# Shaping a nanobody against Abyssibacter SdhE

How does a binder cover a tryptophan that is surrounded by charges? That was the problem posed by a site on the FAD assembly factor SdhE from Abyssibacter, where nonpolar side chains lay among arginines, lysines and acidic residues. All binding outcomes here were predicted from modelled complexes, so neither structures nor results were measured.

The target sequence: MSEARMPRGRLKWLCRRGMKEHDVLFERFLALEYDQLPEAGQDAFIRLAEMDDPEVNAIFLGRMPAPDEQIRAIVDRMVQLRG

The starting nanobody: QVQLQESGGGLVEAGGSLRLSCLGSGLTISNYNMGWFRQAPGKEREFVASISARDDSTNYADSVKGRFTISRDNAKNTVYLQMSSLKPEDTAVYYCAGIGSTHKPVWGQGTQVTVSS

The two are predicted to dock like this:
């Protein structure tokens, strides 16, 4: 199958954030659940990973709503996996 | 204006070594997650190596582990890719890239590496 979705190495690079807490959230989800998502879910994770650090931080702190329901579901799951 | 400029590419025989450099202008590379990517003709641009701004942790593609080393010299505002044990399969245009808090990548123009057998 073609690699129409973002290649894994570039995605890992994109998931490195300016805060350690966010690194853990992104890396854990990428390692444990990303491959199991349907295409729409994988696209939503990529859209979240492409957002600026201040926006991502505001979403995780609950100070800004996620842009759509699929990103909100991803964020909720990332927080749940933090354990 | 922000620029990344690669240098150090060239023709090298299989088994040889080459060091690529990526000079930053208009950005402080220590604030960026820096990476090297490569693209062979007719193929997708693929990840090669990265070094994190926050803690200098590194990651490598499986195809280059043990042969390539990414490093950074913040005083020279330069990222390096030391390549050893080069194979014809490493032939590609190598791109330097950086991503900061705005999370939009900055890309260099690329430098050609050709490995002959």

Numbering ran sequentially along each chain, without an antibody scheme. At the start, binder F37, A97, I99 and P105 lay against target W13, while binder N33, S52, D55 and S57 made polar contacts with target R16. Each variant mutated the best design so far.

Variant 1. R to Q at position 54 was predicted to weaken binding. This CDR2 arginine had rested against target M19 and K20 and formed a salt bridge with D23, despite nearby positive R16. The variant could not be placed reliably, but losing that charge pair was a plausible cost.

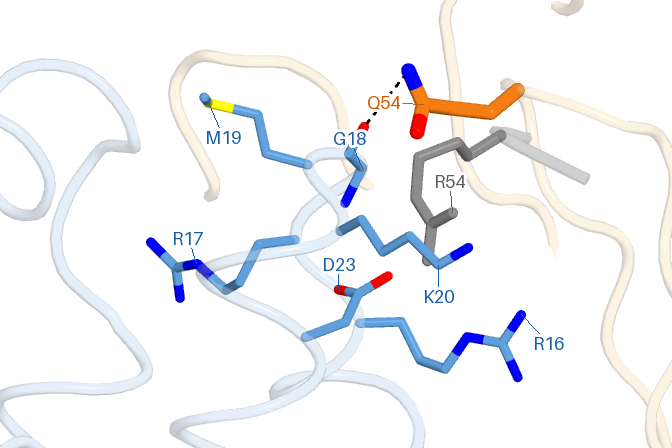
R to Q at position 54 near target R16, M19, K20 and D23, with the old side chain gray, the new one orange and target residues blue. Here and below, any dashes link polar atoms that lie close in one sampled model; the description keeps to bonds found in a majority of the models.

Variant 2. With N to F at position 33, predicted binding was far weaker. This CDR1 asparagine had hydrogen-bonded to the backbone of target R16 and, through its own backbone, to W13. No dependable pose emerged, though a phenyl ring would lack the amide's hydrogen-bonding groups.

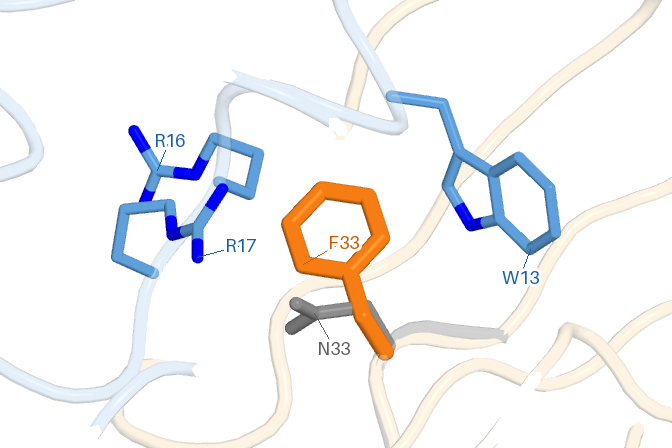
N to F at position 33, overlaid on the earlier pose near target W13, R16 and R17.

Variant 3. S to G at position 57 left predicted binding about the same and was not kept. The CDR2 serine's hydrogen bond to target R16 disappeared, suggesting that it was dispensable.

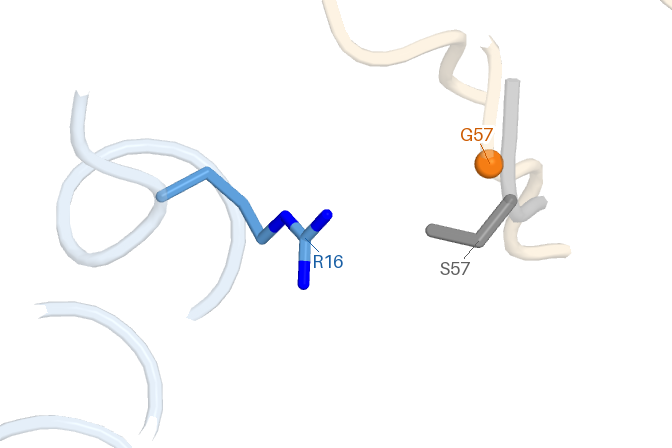
S to G at position 57 beside target R16.

Variant 4. G to L at position 35 was expected to reduce affinity sharply. This CDR1 glycine had only grazed target W13. Leucine may have taken space the tryptophan needed, although the resulting pose was too uncertain to tell.

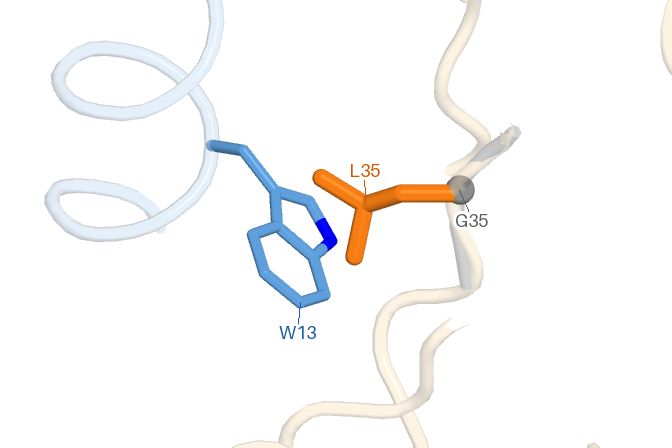
G to L at position 35, overlaid on the earlier pose beside target W13.

Variant 5. S to Q at position 57, I to W at 99 and T to N at 102 made the modelled interaction much weaker. The original residues had hydrogen-bonded to target R16, leaned on W13 and brushed D52, respectively. Crowding at W13 was possible, but the pose was unreliable and no mutation could be singled out.

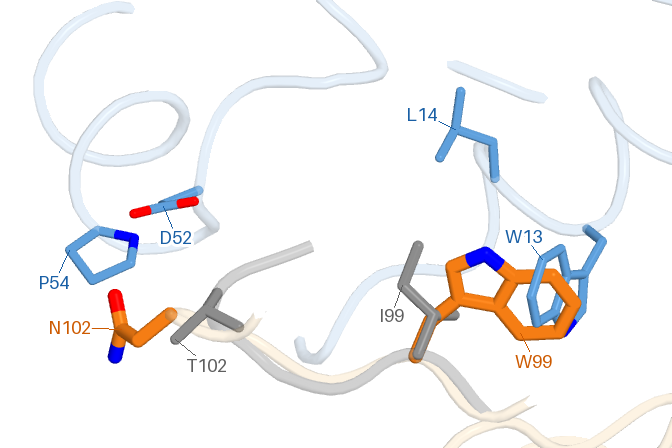
I to W at position 99 and T to N at 102, overlaid on the earlier pose near target W13, L14 and D52.

Variant 6. Combining G to S at position 35, R to G at 54 and S to M at 101 greatly weakened predicted binding. The arginine that paired with target D23 was gone, and the other mutations altered a neighbour of target W13 and a backbone partner of D53. Their effects could not be separated, and no trustworthy complex emerged.

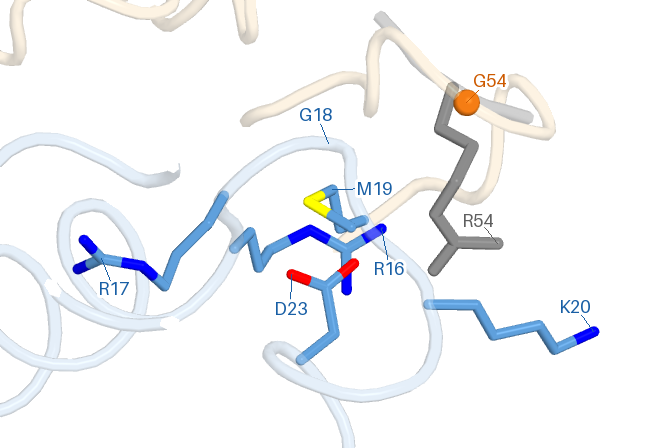
R to G at position 54 near target M19, K20 and D23.

Variant 7. With I to L at position 99, the nanobody was predicted to bind more tightly. This CDR3 residue still met target W13 and now reached L14, while binder H103 gained contact with target D52 and a hydrogen bond to the A49 backbone. Moving the side chain's branch point apparently improved the fit. This became the best design so far.

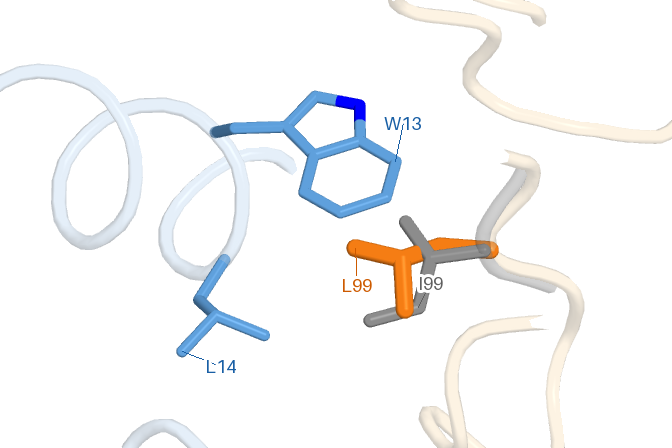
I to L at position 99 beside target W13 and L14.

Variant 8. N to D at position 33 was expected to reduce affinity. The hydrogen bonds to target W13 and R16 gave way to glancing contacts. Like phenylalanine, aspartate lacked a side-chain donor, which suggested that asparagine's amide mattered.

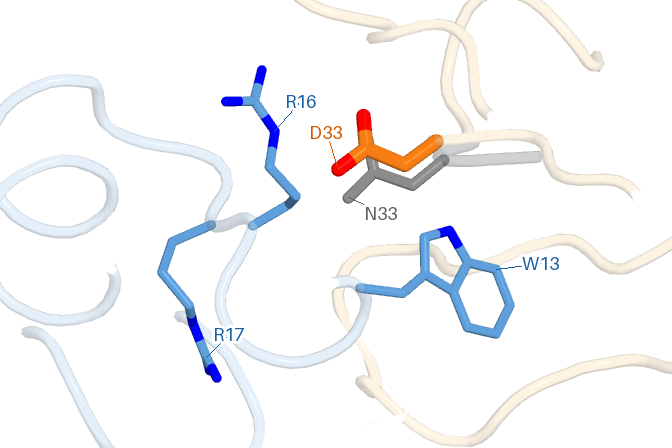
N to D at position 33 near target W13, R16 and R17.

Variant 9. After R to Y at position 54, H to R at 103 and P to E at 105, the modelled interaction got weaker. Binder R103 and E105 formed salt bridges with target D53 and R10, respectively. However, the bridge to target D23 vanished, as did proline's packing against W13 and binder F37's contact with R10. The new charge pairs apparently did not repay those losses.

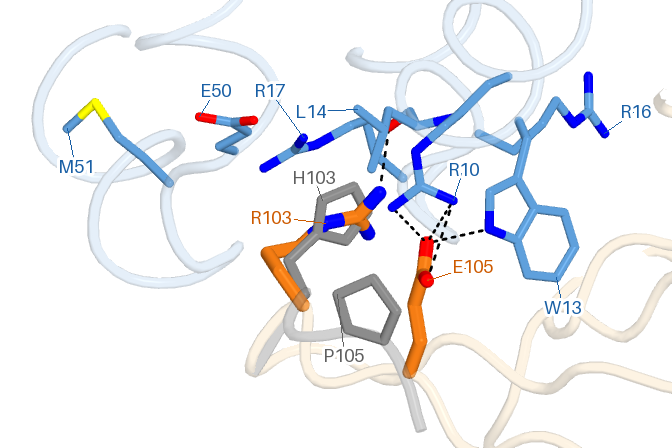
H to R at position 103 and P to E at 105 near target R10, W13, R17 and E50.

Variant 10. H to L at position 103 was predicted to weaken binding greatly. This CDR3 histidine had nestled among target L14, R17 and E50 through D52, hydrogen-bonding to R17 and the backbones of L14 and A49. Leucine's side chain could form no such bonds, a likely reason, though its placement remained uncertain.

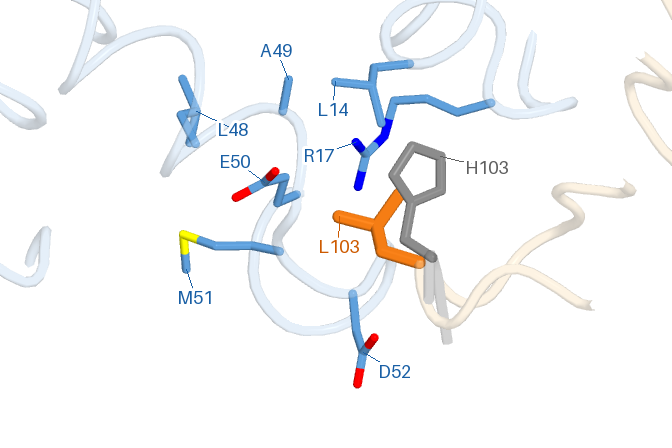
H to L at position 103 among target L14, R17, A49 and D52.

Variant 11. With R to Y at position 54, T to N at 102 and P to R at 105, predicted binding was much weaker. No reliable pose was found. Losing the bridge to target D23 or replacing proline's contact with W13 by a positive charge near target R10 might have contributed.

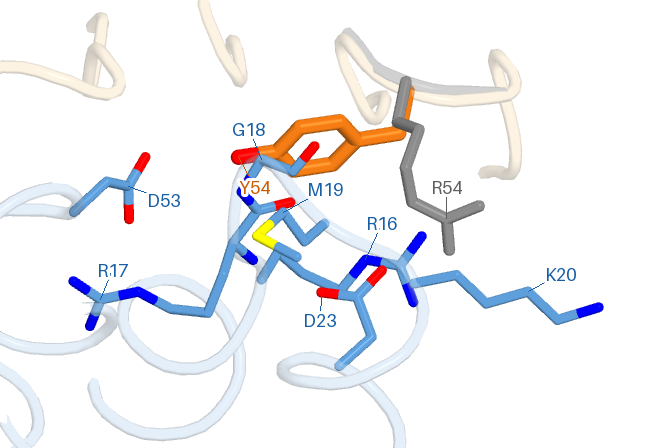
R to Y at position 54, overlaid on the earlier pose near target M19, K20 and D23.

Variant 12. K to Y at position 104 weakened the modelled interaction. Neither residue at this CDR3 position touched the target consistently. Binder S52 lost its hydrogen bond to target R16, but the contacts did not reveal why.

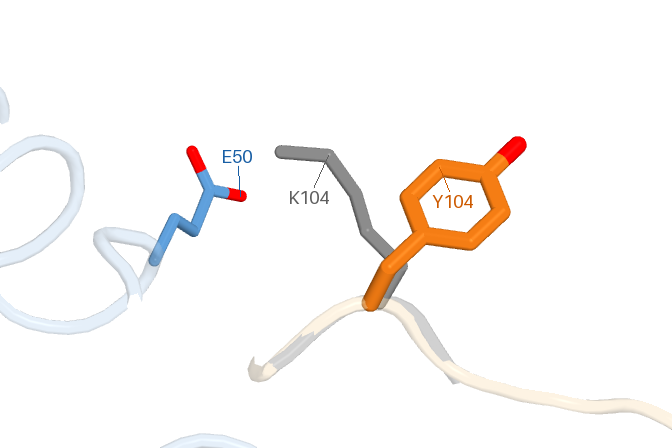
K to Y at position 104 near target E50.

Variant 13. H to K at position 103 was expected to enhance affinity. Lysine gave up histidine's hydrogen bonds but stayed against target L14, R17 and E50, adding a backbone hydrogen bond to D52 and a salt bridge with D53. Binder S101 also settled against D53. These gains seemingly outweighed repulsion from target R17, and K103 joined L99 in the best design so far.

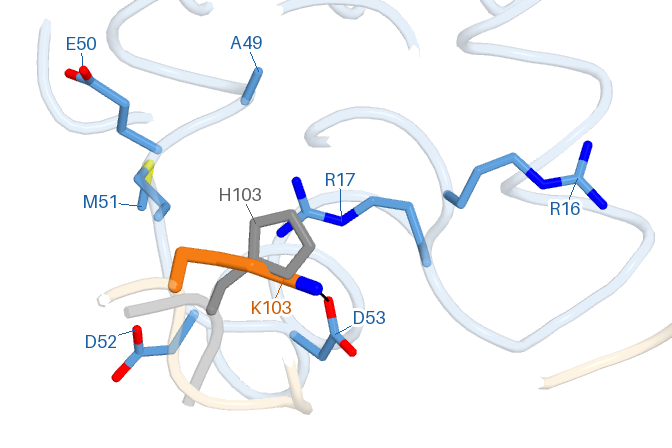
H to K at position 103 among target R17, E50, D52 and D53.

Variant 14. T to P at position 28 made little difference to predicted binding and was not adopted. Neither residue at this CDR1 position made lasting contact with the target.

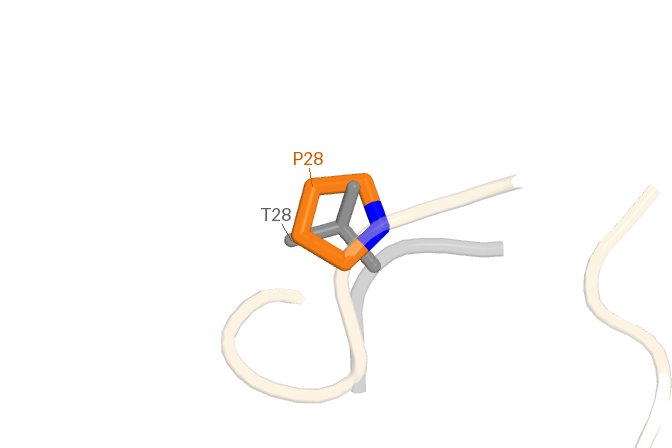
T to P at position 28, with no target residue close enough to draw.

Variant 15. G to W at position 98 was expected to reduce affinity severely. This CDR3 position only skimmed target W13 before and after, yet binder N33 lost its hydrogen bond to W13, and binder K103 its bridge to D53. The added bulk probably disturbed the surrounding loops.

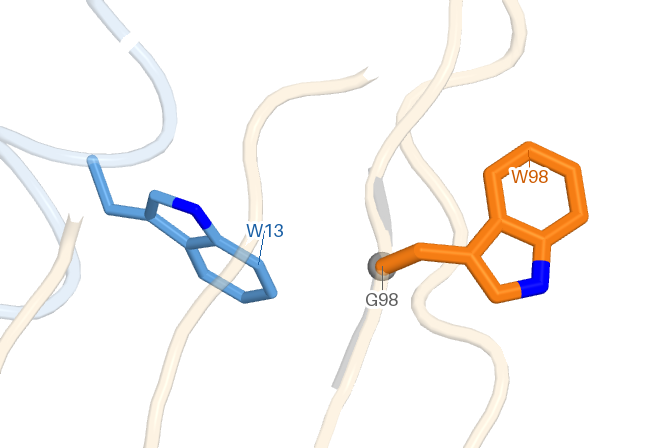
G to W at position 98 beside target W13.

Variant 16. With R to Y at position 54, L to R at 99 and K to R at 103, the nanobody was predicted to bind far more weakly. The mutations removed the partner of target D23 and put charge where leucine had met W13 and L14. Either could have hurt, but the pose was doubtful and neither was isolated.

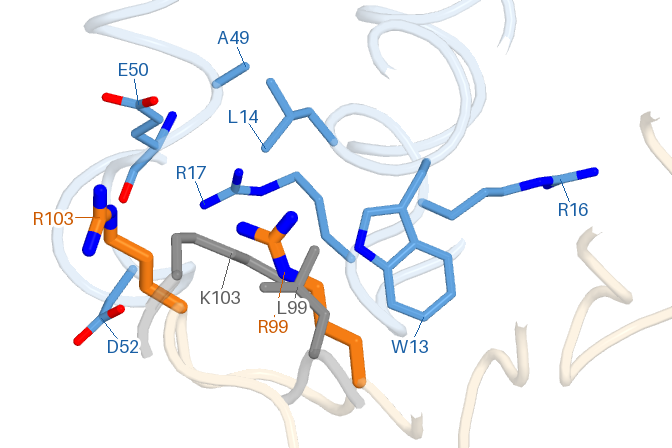
L to R at position 99 and K to R at 103 near target W13, L14, R17 and D52.

Variant 17. Together, T to P at position 28, M to I at 34 and S to G at 57 were predicted to strengthen binding, and all were kept. Binder P28 made no steady contact, I34 in CDR1 grazed target W13 as methionine had, and G57 lost the hydrogen bond to target R16. These contacts did not explain the gain. The mutations at 28 and 57 had each been neutral earlier, but the one at 34 was never tried alone, so credit stayed with the combination.

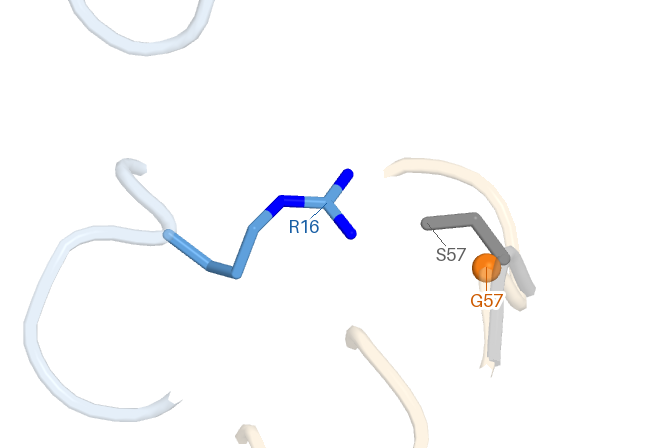
S to G at position 57 near target R16.

That variant was the best overall, carrying P28, I34, G57, L99 and K103. It was predicted to bind far more tightly than the starting nanobody, with moderate confidence in the modelled interface.

The final sequence: QVQLQESGGGLVEAGGSLRLSCLGSGLPISNYNIGWFRQAPGKEREFVASISARDDGTNYADSVKGRFTISRDNAKNTVYLQMSSLKPEDTAVYYCAGLGSTKKPVWGQGTQVTVSS

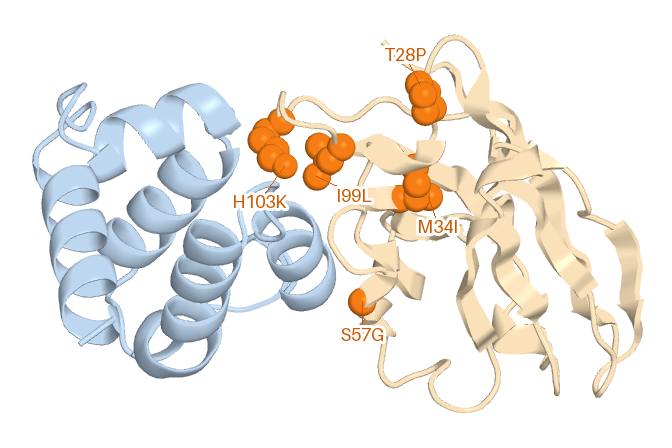
The final complex, with the target pale blue, the binder pale orange and side chains differing from the start as orange spheres.

What did this target want from a binder? The predictions favored a nonpolar cradle for target W13, built from binder F37, A97, L99 and P105, with leucine also reaching target L14. Around it, they favored asparagine at 33 for the backbone of target R16, arginine at 54 for target D23 and lysine at 103 for target D53. Binder S52 and D55 also engaged R16, though neither was varied. The predictions argued against bulk in place of the glycines at 35 and 98, against losing the amide at 33 or the positive charge at 54, and against nonpolar leucine at 103.